Substitutions in a minibinder against MobC

The target, plasmid mobilization relaxosome protein MobC from Bacteroidia: MKTIKNRNSNGRPAKKPSEKKGYKITVKMATEEYYSMKAKAGLVGINRSEFIRQCIRSTVIKQRLSPELMRHIRQLSGMANNVNQIARTANAAGYIEVHNHCLIMSERLDKVIKRIEDDC

The starting design, an 87-residue minibinder: MSLEEKLKKQVLDIMRDMLITYEAWAEEIIKEFDAKEAFKELKEEVKDKSLNETLQVAGPLMEELIDLLEELLEYRKKKREEGEENQ

Structure prediction before any mutation:
């Protein structure tokens, strides 16, 4: 897969009025999250607040299942059912390699579907 | 159509559906993947193969497509979590 180009350092001009930082939030983090963030900010040479601001500017703030993605989830469910049916028919007809492979693939598809459902 | 031919068609139908799903799911990351062309190439490769021989080609591809879907899920989860840390 292709990587997205990323800017590693900021060209920070003098502050404009619209760039004044007038809002504060407090965020509680797990210990592992905190040290990971601190290390990453240190690698690029910026403070914690600027690191967070850059993540916000460069990250998709909200990721939701689109109607398109939901259609594909339904399609994955249909595929899992179809693969399982192939596995049953193959078993009854003596195509043992097809049966075994399709059974494994059906189980993997079910796990992918469950992960999608749990993440939403 | 024989049972073997029916099973081969069902396997190929699943492959087509997996390729289309991967294409749609990966769209924001990989603009160059063409599920229709990939499926056409697969059909040509297996057109004269038995069901078992077709599975020898399609099986590893099924596994790779599912692996790639799992990678895309992890990528999207990480992107979502990076965008939601302050919520």
């Amino acid at each position: 897969m292709k990587t997205i180009k990323n800017r590693n350092s900021n060209g920070r001009p003098a502050k404009k009025p619209s760039e004044k930082k007038g809002y504060k939030i407090t965020v509680k983090m797990a210990t592992e999250e905190y040290y990971s963030m601190k290390a990453k900010a240190g690698l690029v040479g910026i403070n914690r607040s600027e690191f967070i601001r850059q993540c916000i500017r460069s990250t998709v703030i909200k990721q939701r299942l689109s109607p398109e993605l939901m259609r594909h989830i339904r399609q994955l469910s249909g595929m899992a059912n179809n693969v399982n049916q192939i596995a049953r028919t193959a078993n009854a007809a003596g195509y043992i390699e097809v049966h075994n492979h399709c059974l494994i693939m059906s189980e993997r598809l079910d796990k992918v579907i469950k992960r999608i459902e749990d993440d939403c | 159509m024989s049972l073997e031919e029916k099973l081969k068609k069902q396997v190929l139908d699943i492959m087509r559906d997996m390729l289309i799903t991967y294409e749609a799911w990966a769209e924001e990351i990989i603009k160059e993947f063409d599920a229709k062309e990939a499926f056409k190439e697969l059909k040509e490769e297996v057109k004269d193969k038995s069901l078992n021989e077709t599975l020898q080609v399609a099986g590893p591809l099924m596994e790779e497509l599912i692996d790639l879907l799992e990678e895309l899920l992890e990528y999207r989860k990480k992107k979502r979590e990076e965008g939601e840390e302050n919520q």

The site on MobC is mostly helical. Binder helix 1 lies along target residues L69, H72, L76, M79, V83 and I86 and reaches Y95 in a target loop. Binder helix 3 runs from that loop past target M105, L109, V112 and I116, a hydrophobic strip edged by the charged R108, R115 and D119. All complexes here are modeled, and all binding outcomes are predictions drawn from them, not measurements.

Each step makes substitutions in the reference, meaning the best design so far, and is judged against it. The starting design is the first reference.

1. What does E4H/E74W do to the starting design? It is expected to reduce affinity greatly. E4, early in helix 1, rests against target Y95, and E74 in helix 3 forms a salt bridge with target R115. The variant cannot be placed reliably on MobC, so its contacts are unknown. Tryptophan has no charge to pair with arginine, a plausible cost, but either substitution could be responsible. Neither is kept.

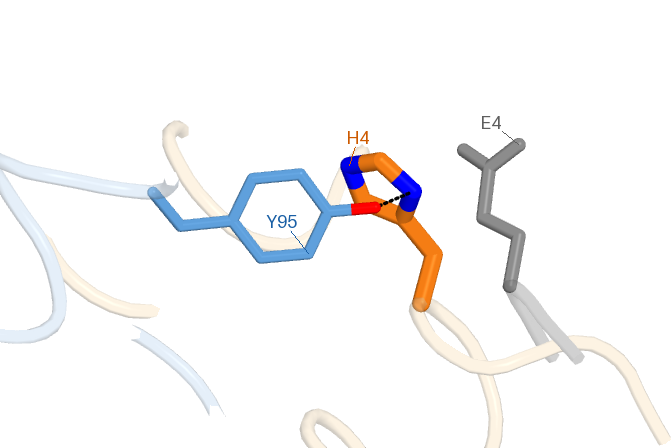
E4H beside target Y95, with the old side chain in gray, the new one in orange and the target in blue. Only one of the repeated predictions is pictured each time, with dashes for its possible hydrogen bonds; some don't hold up in repeat predictions, and the text doesn't count them.

2. How does W25Y/E28Y, in helix 1, fare? It is a poorer predicted binder and is set aside. W25 lies against target L69 and I116, while E28 has no consistent partner. Tyrosine is smaller and more polar than tryptophan and may suit that patch less well, but the modeled complex is too uncertain to show what either new ring does.

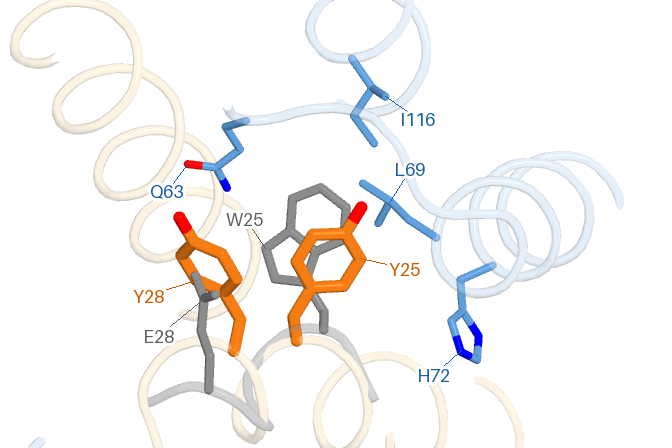
W25Y/E28Y overlaid on the reference pose, with target Q63, L69, H72 and I116.

3. What follows from L51F/L73F, toward opposite ends of helix 3? Predicted affinity falls steeply, and the reference stands. L51 meets target Y95 and V98, and L73 meets target R115 and I116. Phenylalanine is also hydrophobic but is wider and more rigid, so crowding at either site is possible. With no dependable model of the variant, that remains an inference.

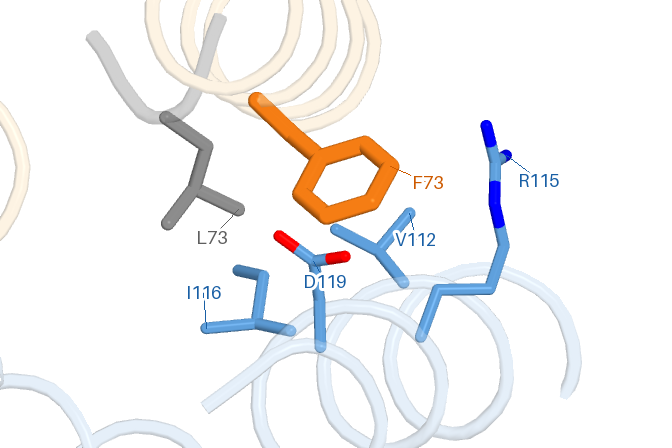
L73F among target V112, R115, I116 and D119.

4. How does L73V/Y75H, in helix 3, compare? It is a better predicted binder and becomes the reference. V73 keeps leucine's contacts with target R115 and I116, and neither residue at position 75 engages MobC steadily. Nearby, binder K77 now touches target D119, and binder R80 hydrogen bonds to that residue's backbone, while binder I14 loses target M79. The shorter valine may let this end of the helix settle closer, though its effect cannot be separated from that of H75.

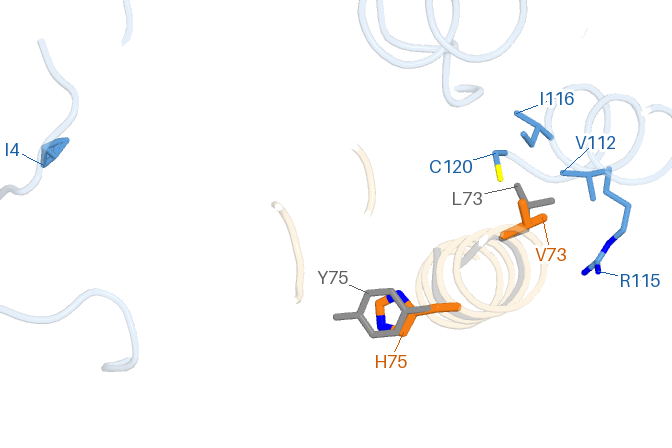
L73V/Y75H with target V112, R115, I116 and C120.

5. What is the effect of E27K/R76L? The pair is expected to reduce affinity and is dropped. In helix 1, neither E27 nor K27 holds a target contact. In helix 3, R76 lies against target C120, whereas L76 meets target L65. Leucine thus finds a hydrophobic partner but gives up arginine's charge and hydrogen bond donors, perhaps a poor trade near target D119. The contacts alone do not settle the cause.

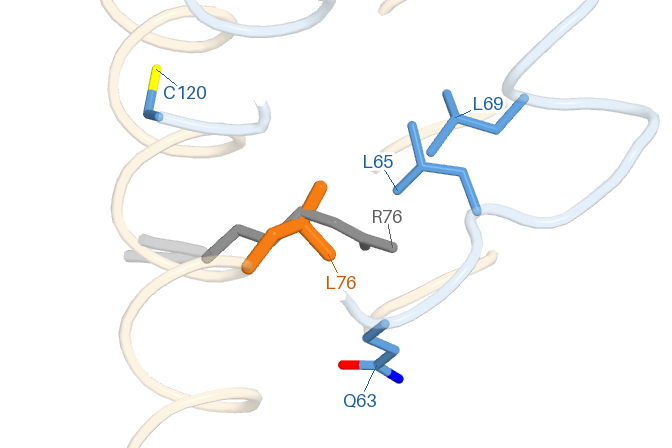
R76L near target Q63, L65, L69 and C120.

6. Where does L7I/I14M/L55H rank? It is a much poorer predicted binder, with no well-defined position on the target, and is not retained. In helix 1, L7 touches target T89 and Y95, and I14 sits among target N82, V83 and I86. In helix 3, L55 meets target V98 and H101. Reshaping two hydrophobic side chains and making another polar probably disturbs their shared fit.

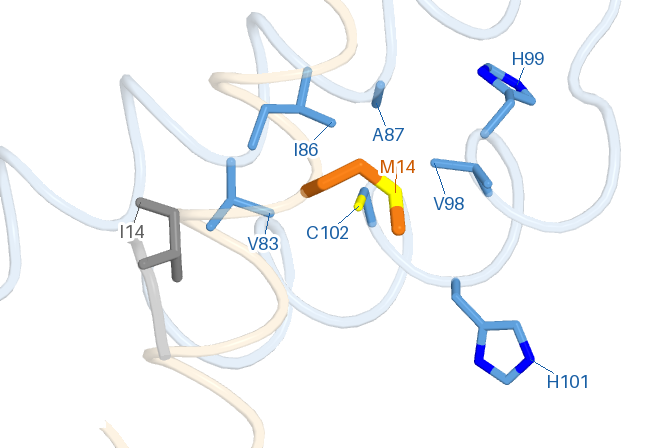
I14M superimposed on the reference pose, with target V83, I86, V98 and H101.

7. What happens with L3E/Q10A/G59L? A large loss of affinity is predicted, so the reference stays. In helix 1, L3 contacts target A93 and Q10 contacts target I86, while G59 in helix 3 has no steady partner. Glutamate brings charge to a nonpolar contact, alanine shortens the reach of position 10, and leucine needs room that glycine does not. Any of these could matter, and the variant's placement is too uncertain to tell.

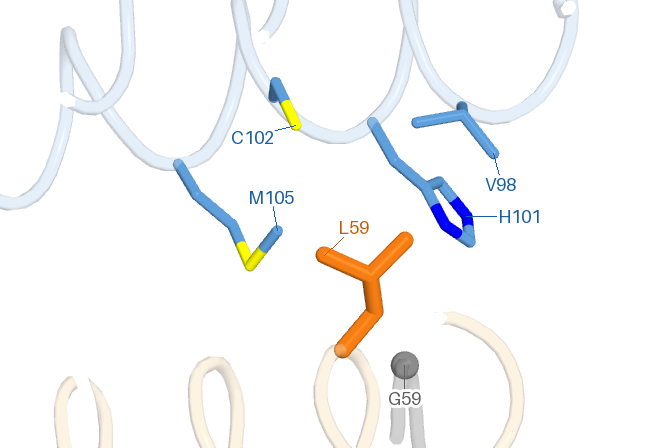
G59L with target V98, H101, C102 and M105.

8. How does the binder respond to E4F/L51F/L55K? Its expected affinity drops sharply, and the set is discarded. E4 and L51 both touch target Y95, L51 and L55 share target V98, and L55 also reaches target H101. No convincing complex emerges, but the new rings may crowd the target loop, and lysine would be costly to bury. L51F also appears in step 3, though neither step tests it alone.

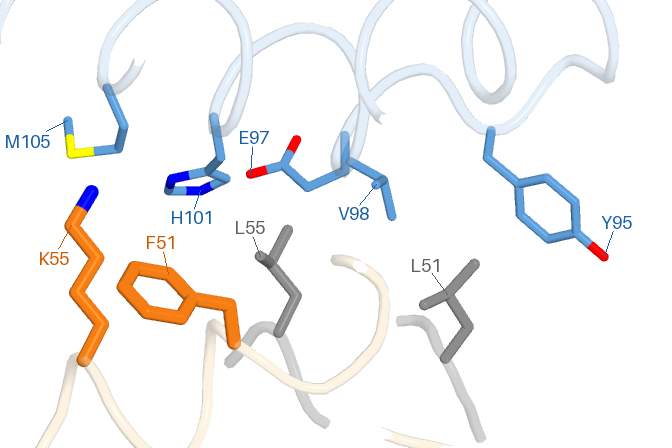
L51F/L55K laid over the reference pose, with target Y95, E97, V98 and H101.

9. What does E63F/Q87F bring? It gives a poorer predicted binder and is not adopted. In helix 3, F63 keeps glutamate's contact with target M105 and adds target I104, but binder I66 loses its own contact with M105. At the binder's tail, Q87 grazes target T59 and V60, while F87 finds no lasting partner. The ring at 63 may displace existing packing, and the one at 87 may be left exposed.

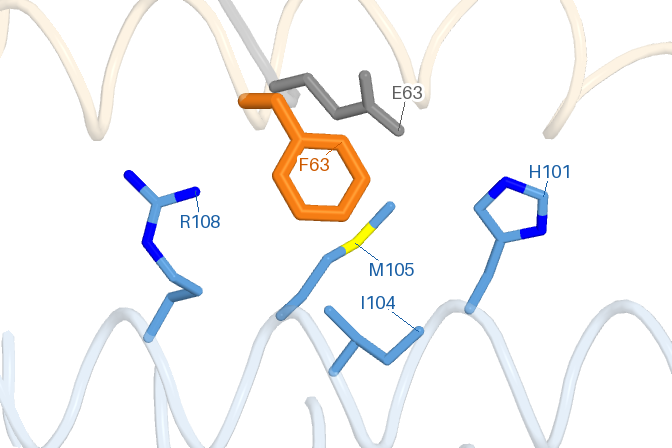
E63F beside target H101, I104, M105 and R108.

10. Does D67I/R76H, in helix 3, help or hurt? It is expected to reduce affinity markedly, leaving the reference unchanged. D67 forms a salt bridge with target R108, and R76 touches target C120. The variant's contacts are unresolved, but isoleucine cannot form that bridge, and histidine is shorter than arginine and mostly neutral. As in step 5, losing R76 may contribute.

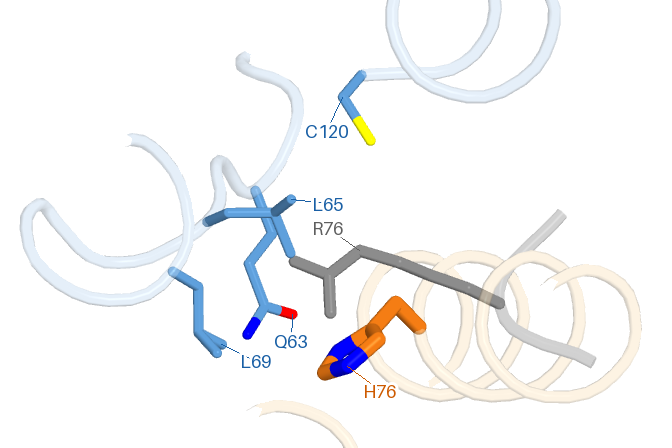
R76H with target Q63, L65, L69 and C120.

11. What comes of L7K/L55V/M62L? The result is a far poorer predicted binder, and none of the three is kept. L7 lies against target T89 and Y95, L55 against target V98 and H101, and M62, midway along helix 3, against target M105. Adding a charge and shortening two hydrophobic side chains could loosen this packing, although there is no trustworthy pose to confirm it.

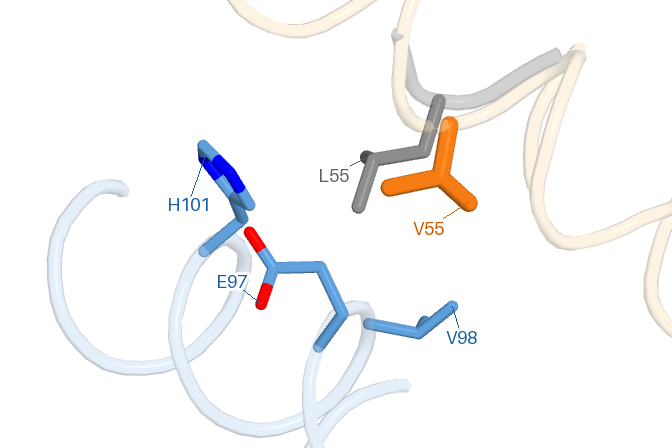
L55V overlaid on the reference pose, near target E97, V98 and H101.

12. How much does Q10S/E70D matter? It lowers predicted affinity greatly and is set aside. Q10 touches target I86, while E70 in helix 3 pairs with target R108 and lies against target V112. Both replacements keep the general chemistry but shorten the side chain, which suggests that reach matters at one or both sites. The new contacts cannot be assigned with confidence.

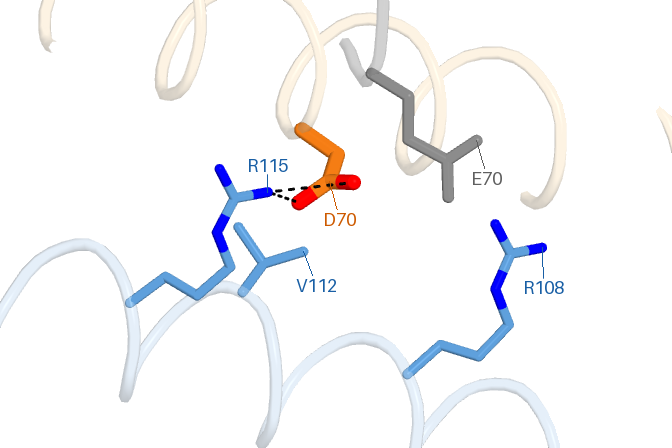
E70D near target R108, V112 and R115.

13. What about D17E/E70L/R80M? This variant is a much poorer predicted binder, and the reference holds. D17 in helix 1 touches target M79, E70 bridges to target R108, and R80, late in helix 3, hydrogen bonds to the backbone of target D119. Leucine and methionine side chains can make neither polar interaction, a plausible reason for the decline. The complex is poorly defined, however, and a cost from the longer E17 cannot be excluded.

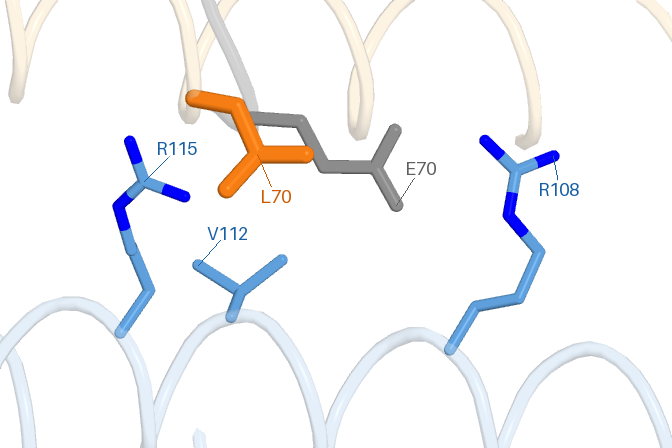
E70L with target R108, V112 and R115.

14. What does L3H/L7M do at the start of helix 1? It is expected to reduce affinity strongly and is dropped. L3 covers target A93, and L7 meets target T89 and Y95. Histidine is more polar than leucine and methionine is more flexible, so compact hydrophobic side chains may fit better here. The variant yields no reliable arrangement in which to check this.

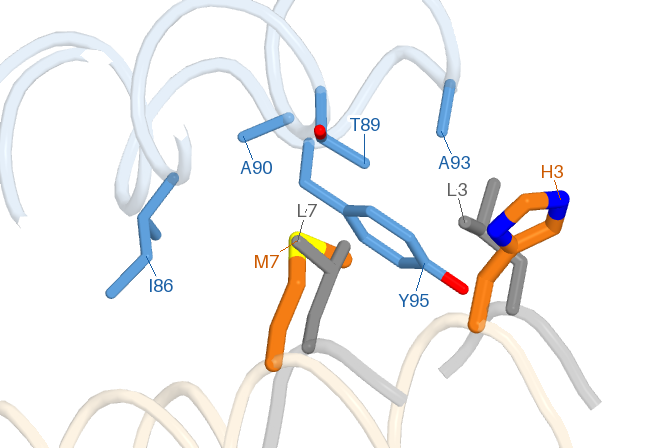
L3H/L7M with target I86, T89, A90, A93 and Y95.

15. How does W25V/P60L/V73L turn out? It is expected to enhance affinity greatly and becomes the reference. The binder shifts on MobC. Where W25 meets target L69, H72 and I116, V25 meets target I73. L60 brushes target H101, whereas P60 has no steady contact, and the restored L73 adds target D119 to R115 and I116. Binder I14, T21 and E28 gain target M79, H72 and L65, respectively, while binder L7, Q10 and L51 lose target Y95, I86 and V98. Proline lacks the backbone NH needed for helical hydrogen bonding, so replacing it may regularize helix 3, and a small residue at 25 may let helix 1 sit closer. Neither explanation is tested alone.

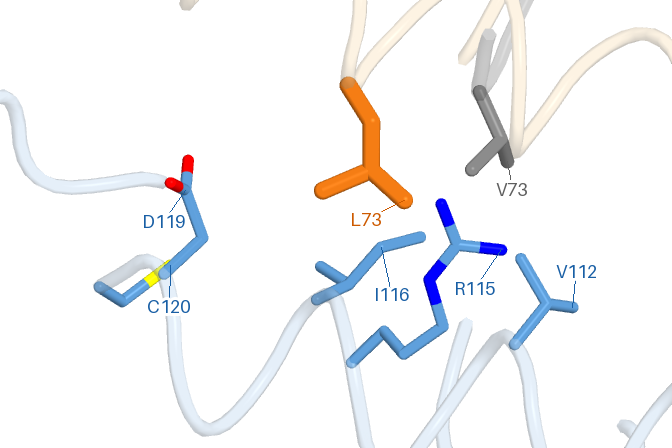
V73L among target V112, R115, I116, D119 and C120.

16. What does L7K/I14L/L73V do to this reference? It makes a far poorer predicted binder and is not kept. L7 contacts target I86, T89 and A90, but K7 retains only T89. L14 keeps target N82 and trades M79 and V83 for I86, while V73 holds target I116 but loses R115 and D119. Binder D67 gains a salt bridge with target R108, yet binder V25 and L55 lose target I73 and A87, and binder R76 loses its hydrogen bond to the target D119 backbone. Packing seems to loosen along both helices. Since L73V is part of the gain in step 4, its effect may depend on the pose or be outweighed by its companions.

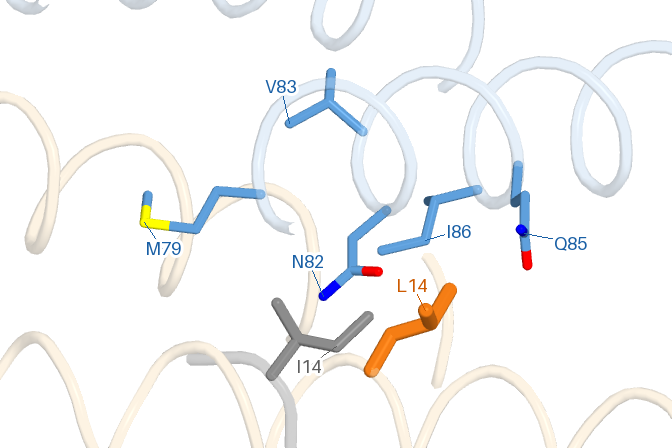
I14L with target M79, N82, V83 and I86.

The best design overall comes from step 15. It is a far better predicted binder than the start and differs from it by W25V/P60L/Y75H, position 73 having returned to leucine.

Its sequence: MSLEEKLKKQVLDIMRDMLITYEAVAEEIIKEFDAKEAFKELKEEVKDKSLNETLQVAGLLMEELIDLLEELLEHRKKKREEGEENQ

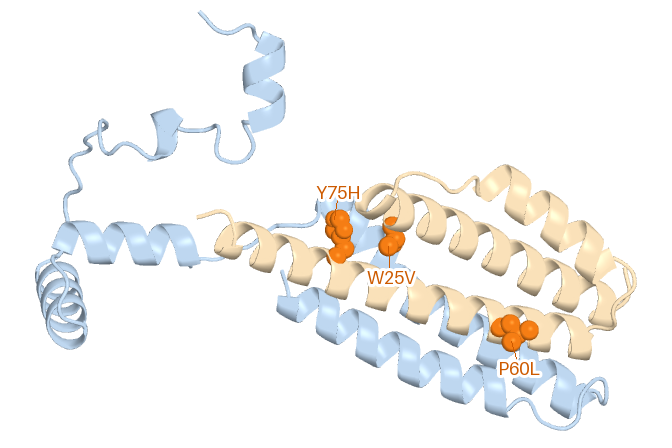
The whole final complex, with MobC in pale blue, the binder in pale orange and the W25V/P60L/Y75H side chains as orange spheres.

Against MobC, the predictions favor two helices presenting a largely aliphatic face. On binder helix 1, L7 and V11 cover target I86, I14 and M18 cover target M79, and the small T21 and V25 meet target H72, I73 and L76. Binder L3, E4, L51 and L55 gather around target Y95 and I96. Along helix 3, the hydrophobic M62, L65, I66, L69 and L73 cover target L76, M105, L109, V112 and I116. The favored combination has valine at 25, leucine at 73 and no proline at 60.

At the far end of helix 3, the predictions favor long, charged side chains. In the final pose, binder E70 pairs with target R115, binder R76 and R80 pair with target D119, and R76 also hydrogen bonds to the target backbone at Q63 and D119.

They disfavor variants that put polar or charged residues at binder positions 3, 7 or 55, place phenylalanine at 51 or 73, reshape I14, shorten E70, or strip charges from the later part of helix 3. Because every step changes several residues, these preferences are firmer for the combinations than for any single substitution.